The target was the beta subunit of protocatechuate 3,4-dioxygenase from Lactobacillales.

Target sequence: MTNKSLKNAQAWEHIKKHGHEMDETEFKSFFPLFEPGPGPALVDKYGKNDDLTKNAGTGDEAIGQRIIVKGRVLDENGNPVPKAFIEIWQANAAGRYIHKLDSWDAPLDPNFIGSGWTYTDEEGNYEFTTIKPGNYAWKPDINQWRPAHIHFSVMGPALADRLVTQLYFEGDPLLDYDEGIYLDLDEDERKRVVATYNHDFTEPDWALGSQFDMVLRGSSASPTMPNRHQLSDEERQDLKDKGVDLIDD

Starting minibinder sequence: MPDDHEDLIFAWFVARFIAYVWVEKGKEKARKLRVFAAKAFGFSLEELSYLVRNFKREFEIYGRFDFPFY

Modelled complex:
């Protein structure tokens, strides 16, 4: 650990204790992937958390169809983006998120927390292992379901290296019904969010390989999700009722 | 030896936390933390402010950074 890295760790500990008057429990509930310290020190000390089948801390594996996801992160010129931080989250095999705002009555899996992280290597490659998420009933009262999908958050080594997108599965029949999200994408954008089967990544009798590349910027950029979805008037009002200070349009 | 590259990734995490404070505890508390963090970590206040604004905007679009319902 360099003198600068040590100073950063000490300053972060000070902020957690004194600088914001927020208790550690409240802080941790907002940033579950931010524990227990600064990003660079976290990377060096804790590595990756890239096996979602086993990262619930129970000693047992999550229920579901195992998949291995691999891909590259590229800039607008097709050059690899190394050392990008990738956060991942998803529903379990029954389509249930652990998040407290998920009200859908599908069972939780005690062996699945539904989130993890990884980094791109020097060639811009990343990988993680998970289970295929179930379909999520996001508006069940009007029979509106999401196709299986995985959320991605990318933070890269340059100021503009930010992407929030979703991975969809090739051949999912609910892709034809995902109004307001997938169906709002044009044909080229749709291709950029669908992972494809990859036989070389597949581990026979254990996990299917899926390939998913992301492009941060340019004419071939991965679409930002939701790039055409906005909060409804009801959702905006609910946030205002909770005291959230929304940016003016 | 960490370089500016690692510091920028750390700045992403700090900025996301400050944006959370802006939403939950108010603009003035977030401003004080931003000034403190820029001095304590050696960030450009301008760059940190850019990141904080972007995360605040993202939160308003998604409702939360870890929003699982989409």

All structures and binding effects described here were inferred by computation, not observed experimentally.

The first variant, p.Phe10Tyr/p.Glu58Met, scored far below the starting design, which remained the reference. Binder Phe10, in helix 1, had rested against target Asn8, Trp12 and Pro40, while binder Glu58, in helix 3, had formed a salt bridge with target Arg162. Methionine cannot supply that charge, but the complex could not be modelled reliably and neither mutation could be singled out.

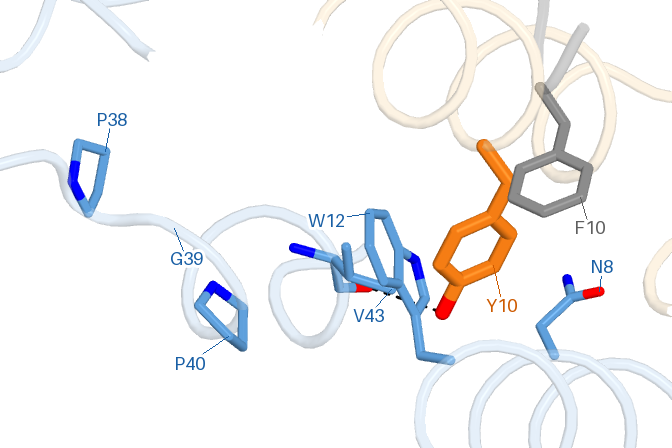
Binder p.Phe10Tyr near target Asn8, Trp12 and Pro40, with the old side chain gray, the new one orange and target residues blue. Only one of the repeated predictions is pictured each time, with dashes for its possible hydrogen bonds; the discussion ignores those that don't recur across predictions.

The variant p.Arg16Lys/p.Phe17Met was predicted to be severely damaging. In binder helix 1, Arg16 had paired with target Glu87, and Phe17 had lain among target Trp12, His20, Met22, Phe27 and Phe31. Lysine keeps the charge with less reach, and methionine lacks a ring to set against these aromatics. Either might have mattered, as no dependable binding mode emerged.

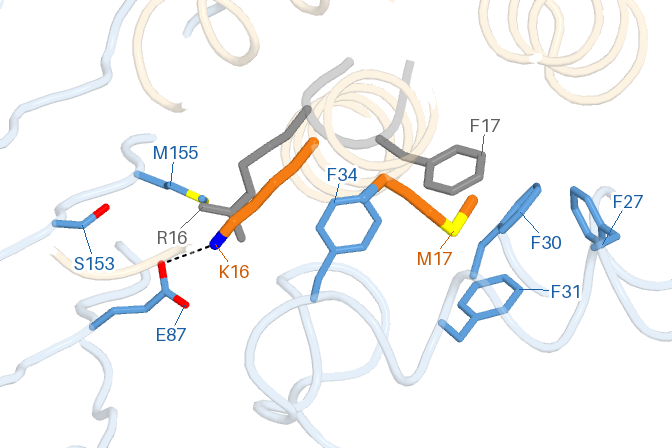
Binder p.Arg16Lys/p.Phe17Met with target Phe27, Phe31, Glu87 and Met155.

With p.Glu47Asp/p.Glu58Met, computed binding went down steeply, and the binder's placement was uncertain. Its Glu47, in helix 3, had only grazed target Leu159. Suspicion therefore fell on the mutation shared with the first variant, which removed the salt bridge to target Arg162.

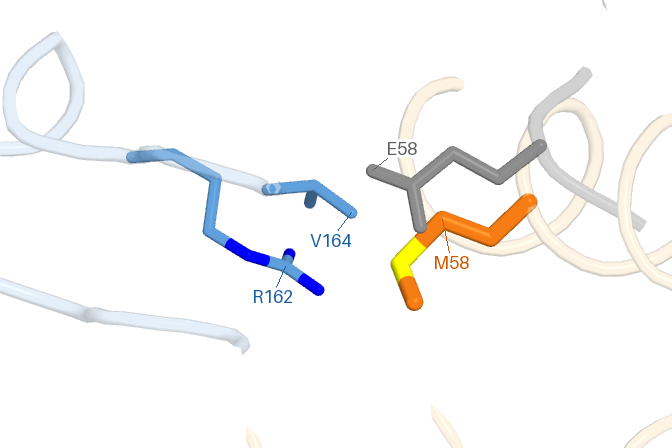
Binder p.Glu58Met beside target Arg162 and Val164.

The pair p.Leu33Ile/p.Phe69Val was predicted to be neutral and was not retained. Binder residue 33, in helix 2, moved from target Gly19 and His20 to Ile15. In the binder's terminal loop, Val69 met target Tyr97 and His99, whereas phenylalanine had merely brushed target Tyr136 and Trp138. Binder Pro68 lost target Tyr97, suggesting that contacts were exchanged with little net gain.

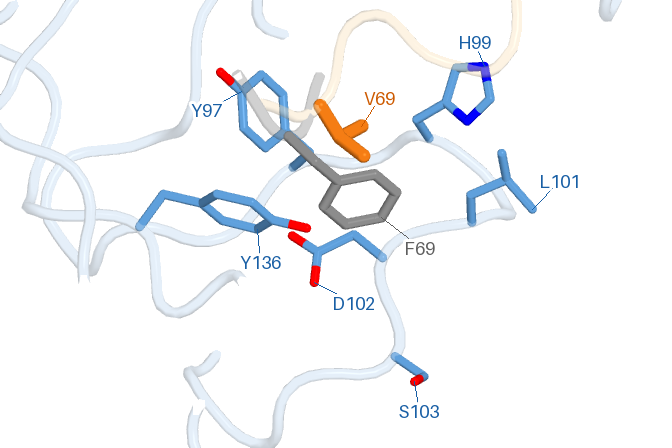
Binder p.Phe69Val near target Tyr97, His99 and Tyr136.

Predicted affinity was lower for p.Phe17Glu/p.Phe41Gln. Binder Glu17 abandoned the aromatic cluster for target Leu33, and binder Gln41, in helix 2, kept none of the phenylalanine's contacts with target Asn8, Ala11, Trp12 and Ile15. The binder shifted, plausibly because polar side chains were poorly suited to these largely hydrophobic surfaces.

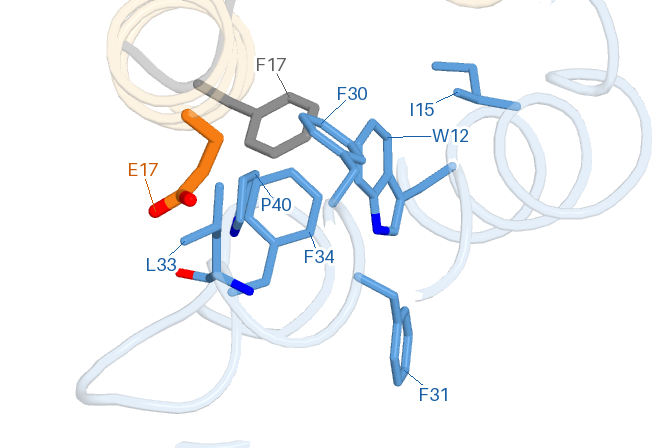
Binder p.Phe17Glu among target Trp12, Phe31 and Leu33.

The variant p.Leu8Met/p.Arg16Glu/p.Lys29Pro was predicted to be deleterious. Binder Met8, in helix 1, added target Leu159 to its contacts with Pro157 and Ala158. However, the salt bridges from binder residues 16 and 29 to target Glu87 and Glu21, respectively, disappeared, and the binder moved. Proline may also have strained helix 2.

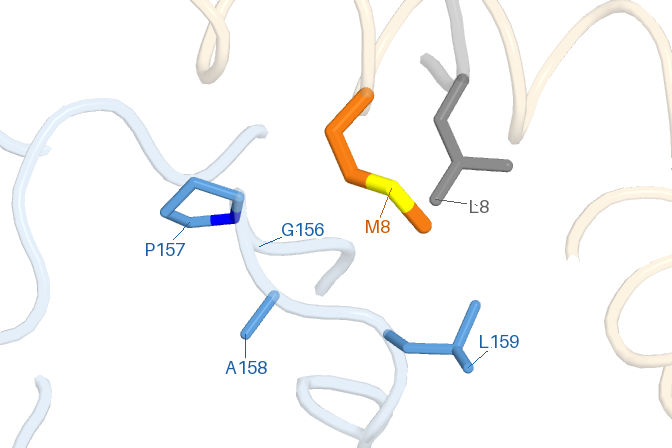
Binder p.Leu8Met beside target Pro157, Ala158 and Leu159.

The combination p.Ile9Leu/p.Ile61Arg scored above the reference and replaced it. Binder Leu9, in helix 1, settled against target Phe85, whereas isoleucine had only skimmed target Lys83 and Gly156. Binder residue 61, in helix 3, remained peripheral. Binder helix 2 also gained contacts with target Ala11 and Ile15, so better hydrophobic packing was a possible explanation.

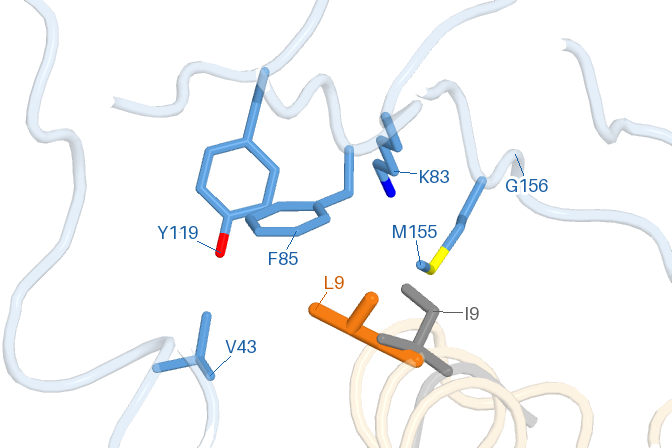
Binder p.Ile9Leu near target Lys83, Phe85 and Gly156.

Computed binding went up with p.His5Phe/p.Phe13Tyr/p.Pro68Ile, which became the reference. In binder helix 1, Phe5 gave up histidine's hydrogen bond to the target Lys83 backbone but lay against Lys83, Phe85 and Tyr119. Binder Tyr13 stayed on target Phe85 and Met155 and added a hydrogen bond to Glu87, a fitting role for a hydroxyl at the edge of a nonpolar patch. Binder Ile68 only grazed target His99 and Leu101. The individual contributions were not separated.

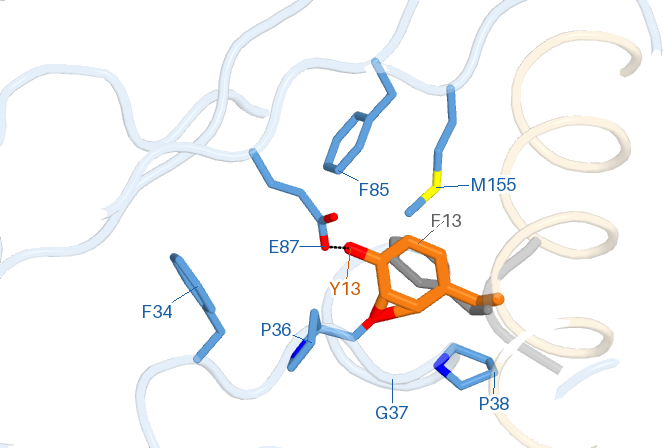
Binder p.Phe13Tyr with target Phe85, Glu87 and Met155.

The variant p.Phe5Leu/p.Trp12His was predicted to be strongly deleterious and gave no trustworthy complex. Binder Trp12, in helix 1, had spanned target Met155, Leu159, Asp161 and Arg162 while hydrogen bonding to the Gly156 backbone. Histidine probably covered too little of this surface, although loss of the binder's Phe5 ring could also have contributed.

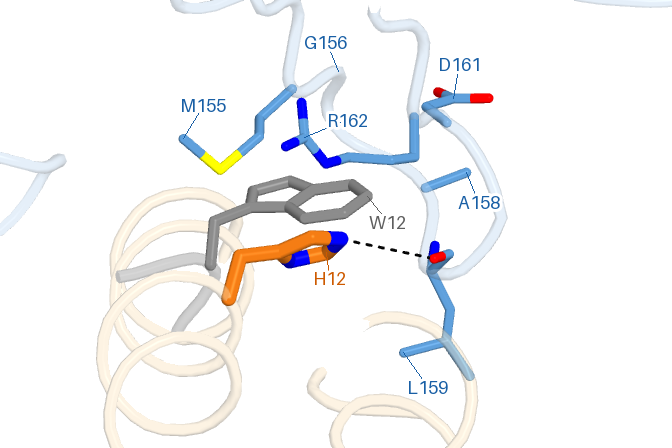
Binder p.Trp12His with target Met155, Gly156, Leu159 and Arg162.

Predicted affinity was much lower for p.Arg16Ser/p.Arg61Gln, whose placement was unresolved. Binder Arg61 had made only glancing contact with target Thr224 and Ile247, leaving the Arg16 salt bridge to target Glu87 as the likelier loss. Charge alone was an incomplete explanation, since the earlier variant with lysine at position 16 had fared worse than the one with glutamate.

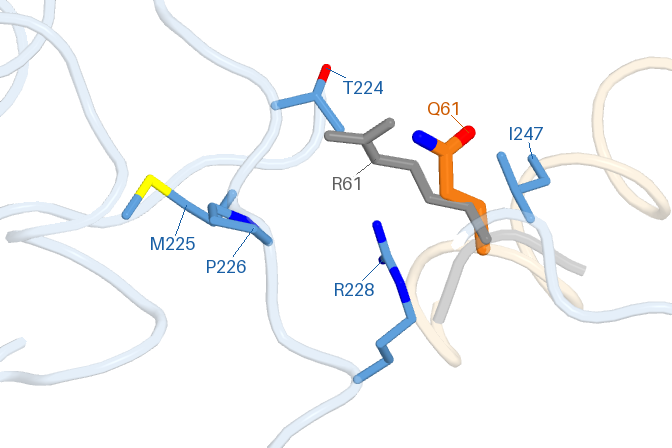
Binder p.Arg61Gln, superimposed on the reference pose, near target Thr224, Pro226 and Ile247.

The pair p.Phe17Met/p.Glu60Leu scored below the reference. Binder Met17 kept target Trp12 and Ile15 but lost His20 and Phe27, consistent with a preference for an aromatic ring. Binder Leu60, in helix 3, met target Leu246 in place of Ile247, and the backbone hydrogen bond to Ile247 vanished. Neighbouring binder Phe59 also released target Leu239 and Val244.

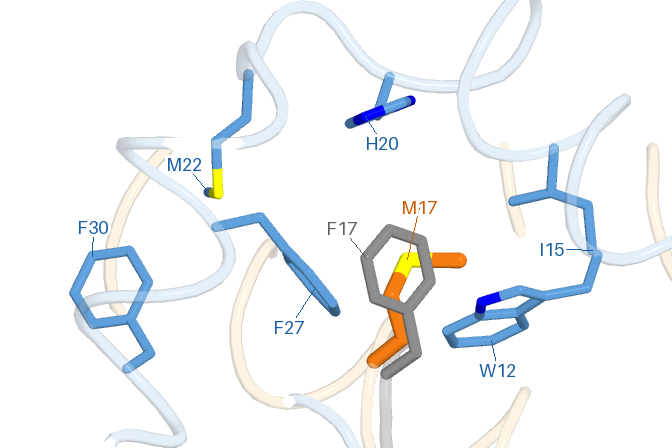
Binder p.Phe17Met near target Trp12, Ile15, His20 and Phe27.

For p.Trp12Glu/p.Tyr70Leu, computed binding went down sharply, with no reliable arrangement of the chains. Glutamate put a charge where the binder's tryptophan had covered target Met155 and Leu159. Leucine removed the binder's C-terminal ring from among target Tyr97, Tyr136 and Trp138. Either aromatic loss could have been responsible.

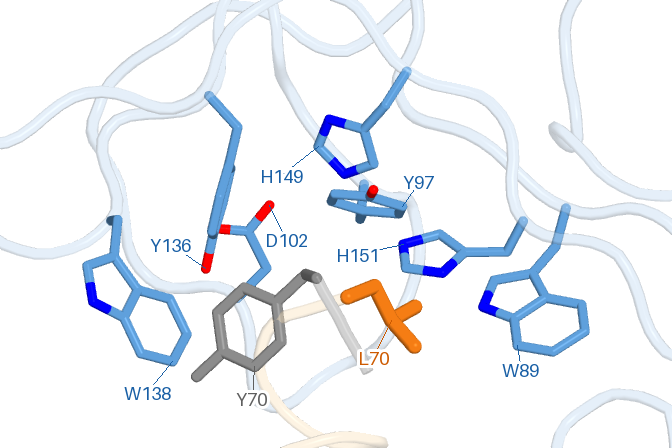
Binder p.Tyr70Leu among target Tyr97, Tyr136 and Trp138.

The variant p.Phe41Ala/p.Glu47Leu/p.Tyr70Phe was predicted to be highly damaging. Binder Leu47 still touched target Leu159, and binder Phe70 remained well engaged, including with target Tyr97 and Tyr136. Binder Ala41, however, lost target Asn8 and scarcely reached Ala11 and Ile15. As with the earlier glutamine, this suggested a need for hydrophobic bulk, although the contacts did not fully explain so large a drop.

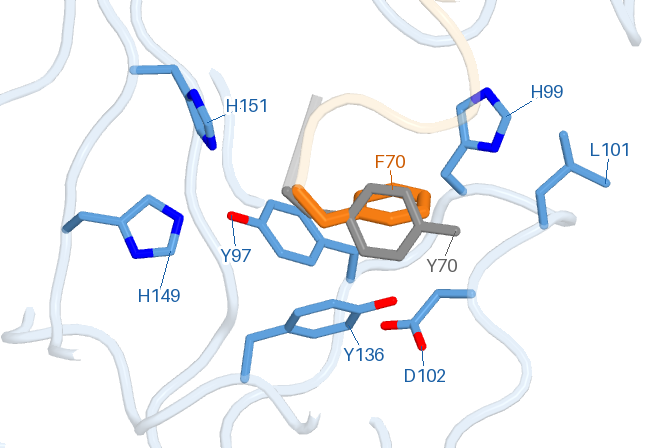
Binder p.Tyr70Phe with target Tyr97, His99, Leu101 and Tyr136.

The mutations p.Pro2Phe/p.Phe10Thr were predicted to be tolerated, without displacing the reference. Binder Thr10 relinquished target Asn8, Trp12 and Pro38, while Phe2, in the binder's N-terminal loop, reached target Leu159. Binder Arg16 also gained hydrogen bonds to the target backbone at Pro32 and Leu33. Such gains may have offset the losses, or the ring at position 10 may have mattered little.

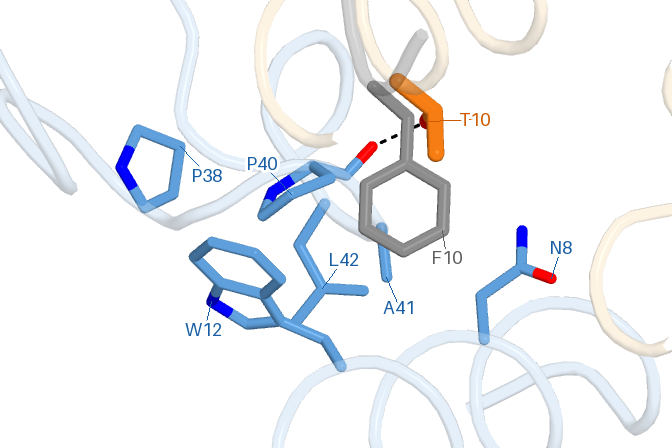
Binder p.Phe10Thr near target Asn8, Trp12 and Pro38.

Predicted affinity was essentially unchanged by p.Phe10Leu/p.Tyr13Phe, and the reference stood. Binder Leu10 retained only target Asn8. Binder Phe13 kept target Phe85 and Met155 but could not hydrogen bond to Glu87. That bond thus appeared dispensable here, perhaps compensated by new contacts such as binder Phe55 against target Met155.

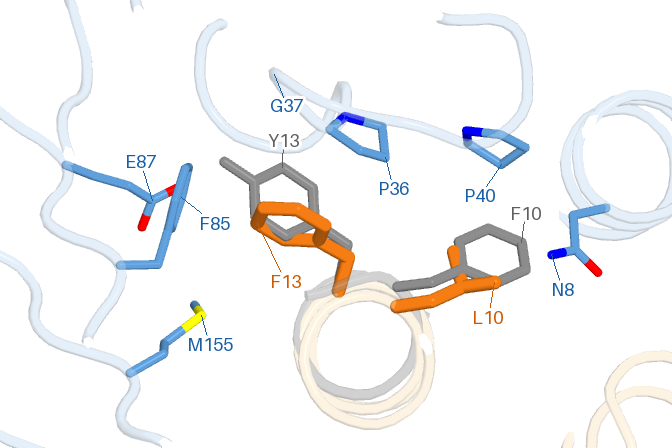
Binder p.Phe10Leu/p.Tyr13Phe with target Asn8, Phe85, Glu87 and Met155.

The variant p.Leu9Ile/p.Phe36Tyr was predicted to be beneficial and became the reference. The restored binder Ile9 now reached target Pro40 and Val43 as well as Phe85. It had made little contact in the starting design, so its fit apparently depended on its surroundings. Binder Tyr36, in helix 2, preserved phenylalanine's contacts with target His14 and Ile15, and binder Met1 gained target Pro157 and Ala158.

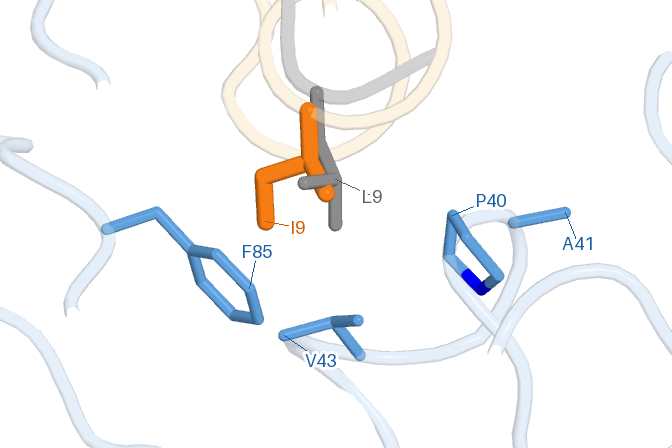
Binder p.Leu9Ile beside target Pro40, Val43 and Phe85.

The pair p.Glu6Pro/p.Tyr13Trp scored far below the reference and could not be positioned with confidence. Binder Glu6 had touched target Ala41 and Asp44, despite sharing the latter's charge, and proline may have distorted helix 1. Alternatively, tryptophan may have been too large for the space binder Tyr13 occupied between target Leu33, Phe34, Phe85, Glu87 and Met155.

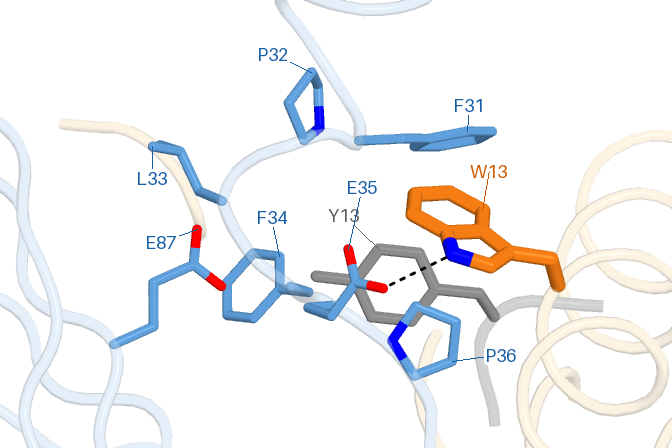
Binder p.Tyr13Trp near target Leu33, Phe34 and Glu87.

The best design was therefore the reference obtained with p.Leu9Ile/p.Phe36Tyr. It scored far above the start, had a confidently predicted interface, and carried the net mutations p.His5Phe/p.Phe13Tyr/p.Phe36Tyr/p.Ile61Arg/p.Pro68Ile.

Final sequence: MPDDFEDLIFAWYVARFIAYVWVEKGKEKARKLRVYAAKAFGFSLEELSYLVRNFKREFERYGRFDFIFY

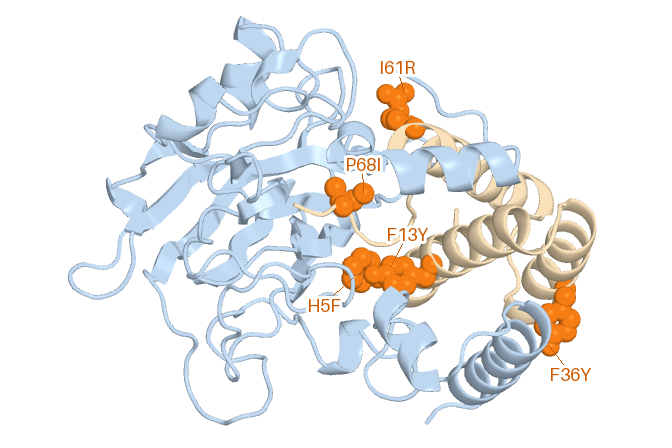
The final complex, with the target pale blue, the binder pale orange and side chains differing from the start as orange spheres.

Although no mutation was tested alone, the predictions favored a binder with an aromatic face on helix 1: Phe5 against target Lys83 and Tyr119, Trp12 over target Met155 and Arg162, tyrosine or phenylalanine at 13 on target Phe85, and Phe17 among target Trp12, Phe27 and Phe31. They also favored a branched aliphatic residue at binder position 9, rings at 36 and 41 against target Ile15, and Tyr70 beside target Tyr97 and Tyr136. Binder Arg16 and Glu58 supplied complementary charges for target Glu87 and Arg162, respectively, while binder positions 10, 33 and 69 appeared more permissive. The predictions argued against removing those charges, placing smaller or polar side chains at 12, 17 or 41, and, more tentatively, introducing tryptophan at 13 or proline into the helices.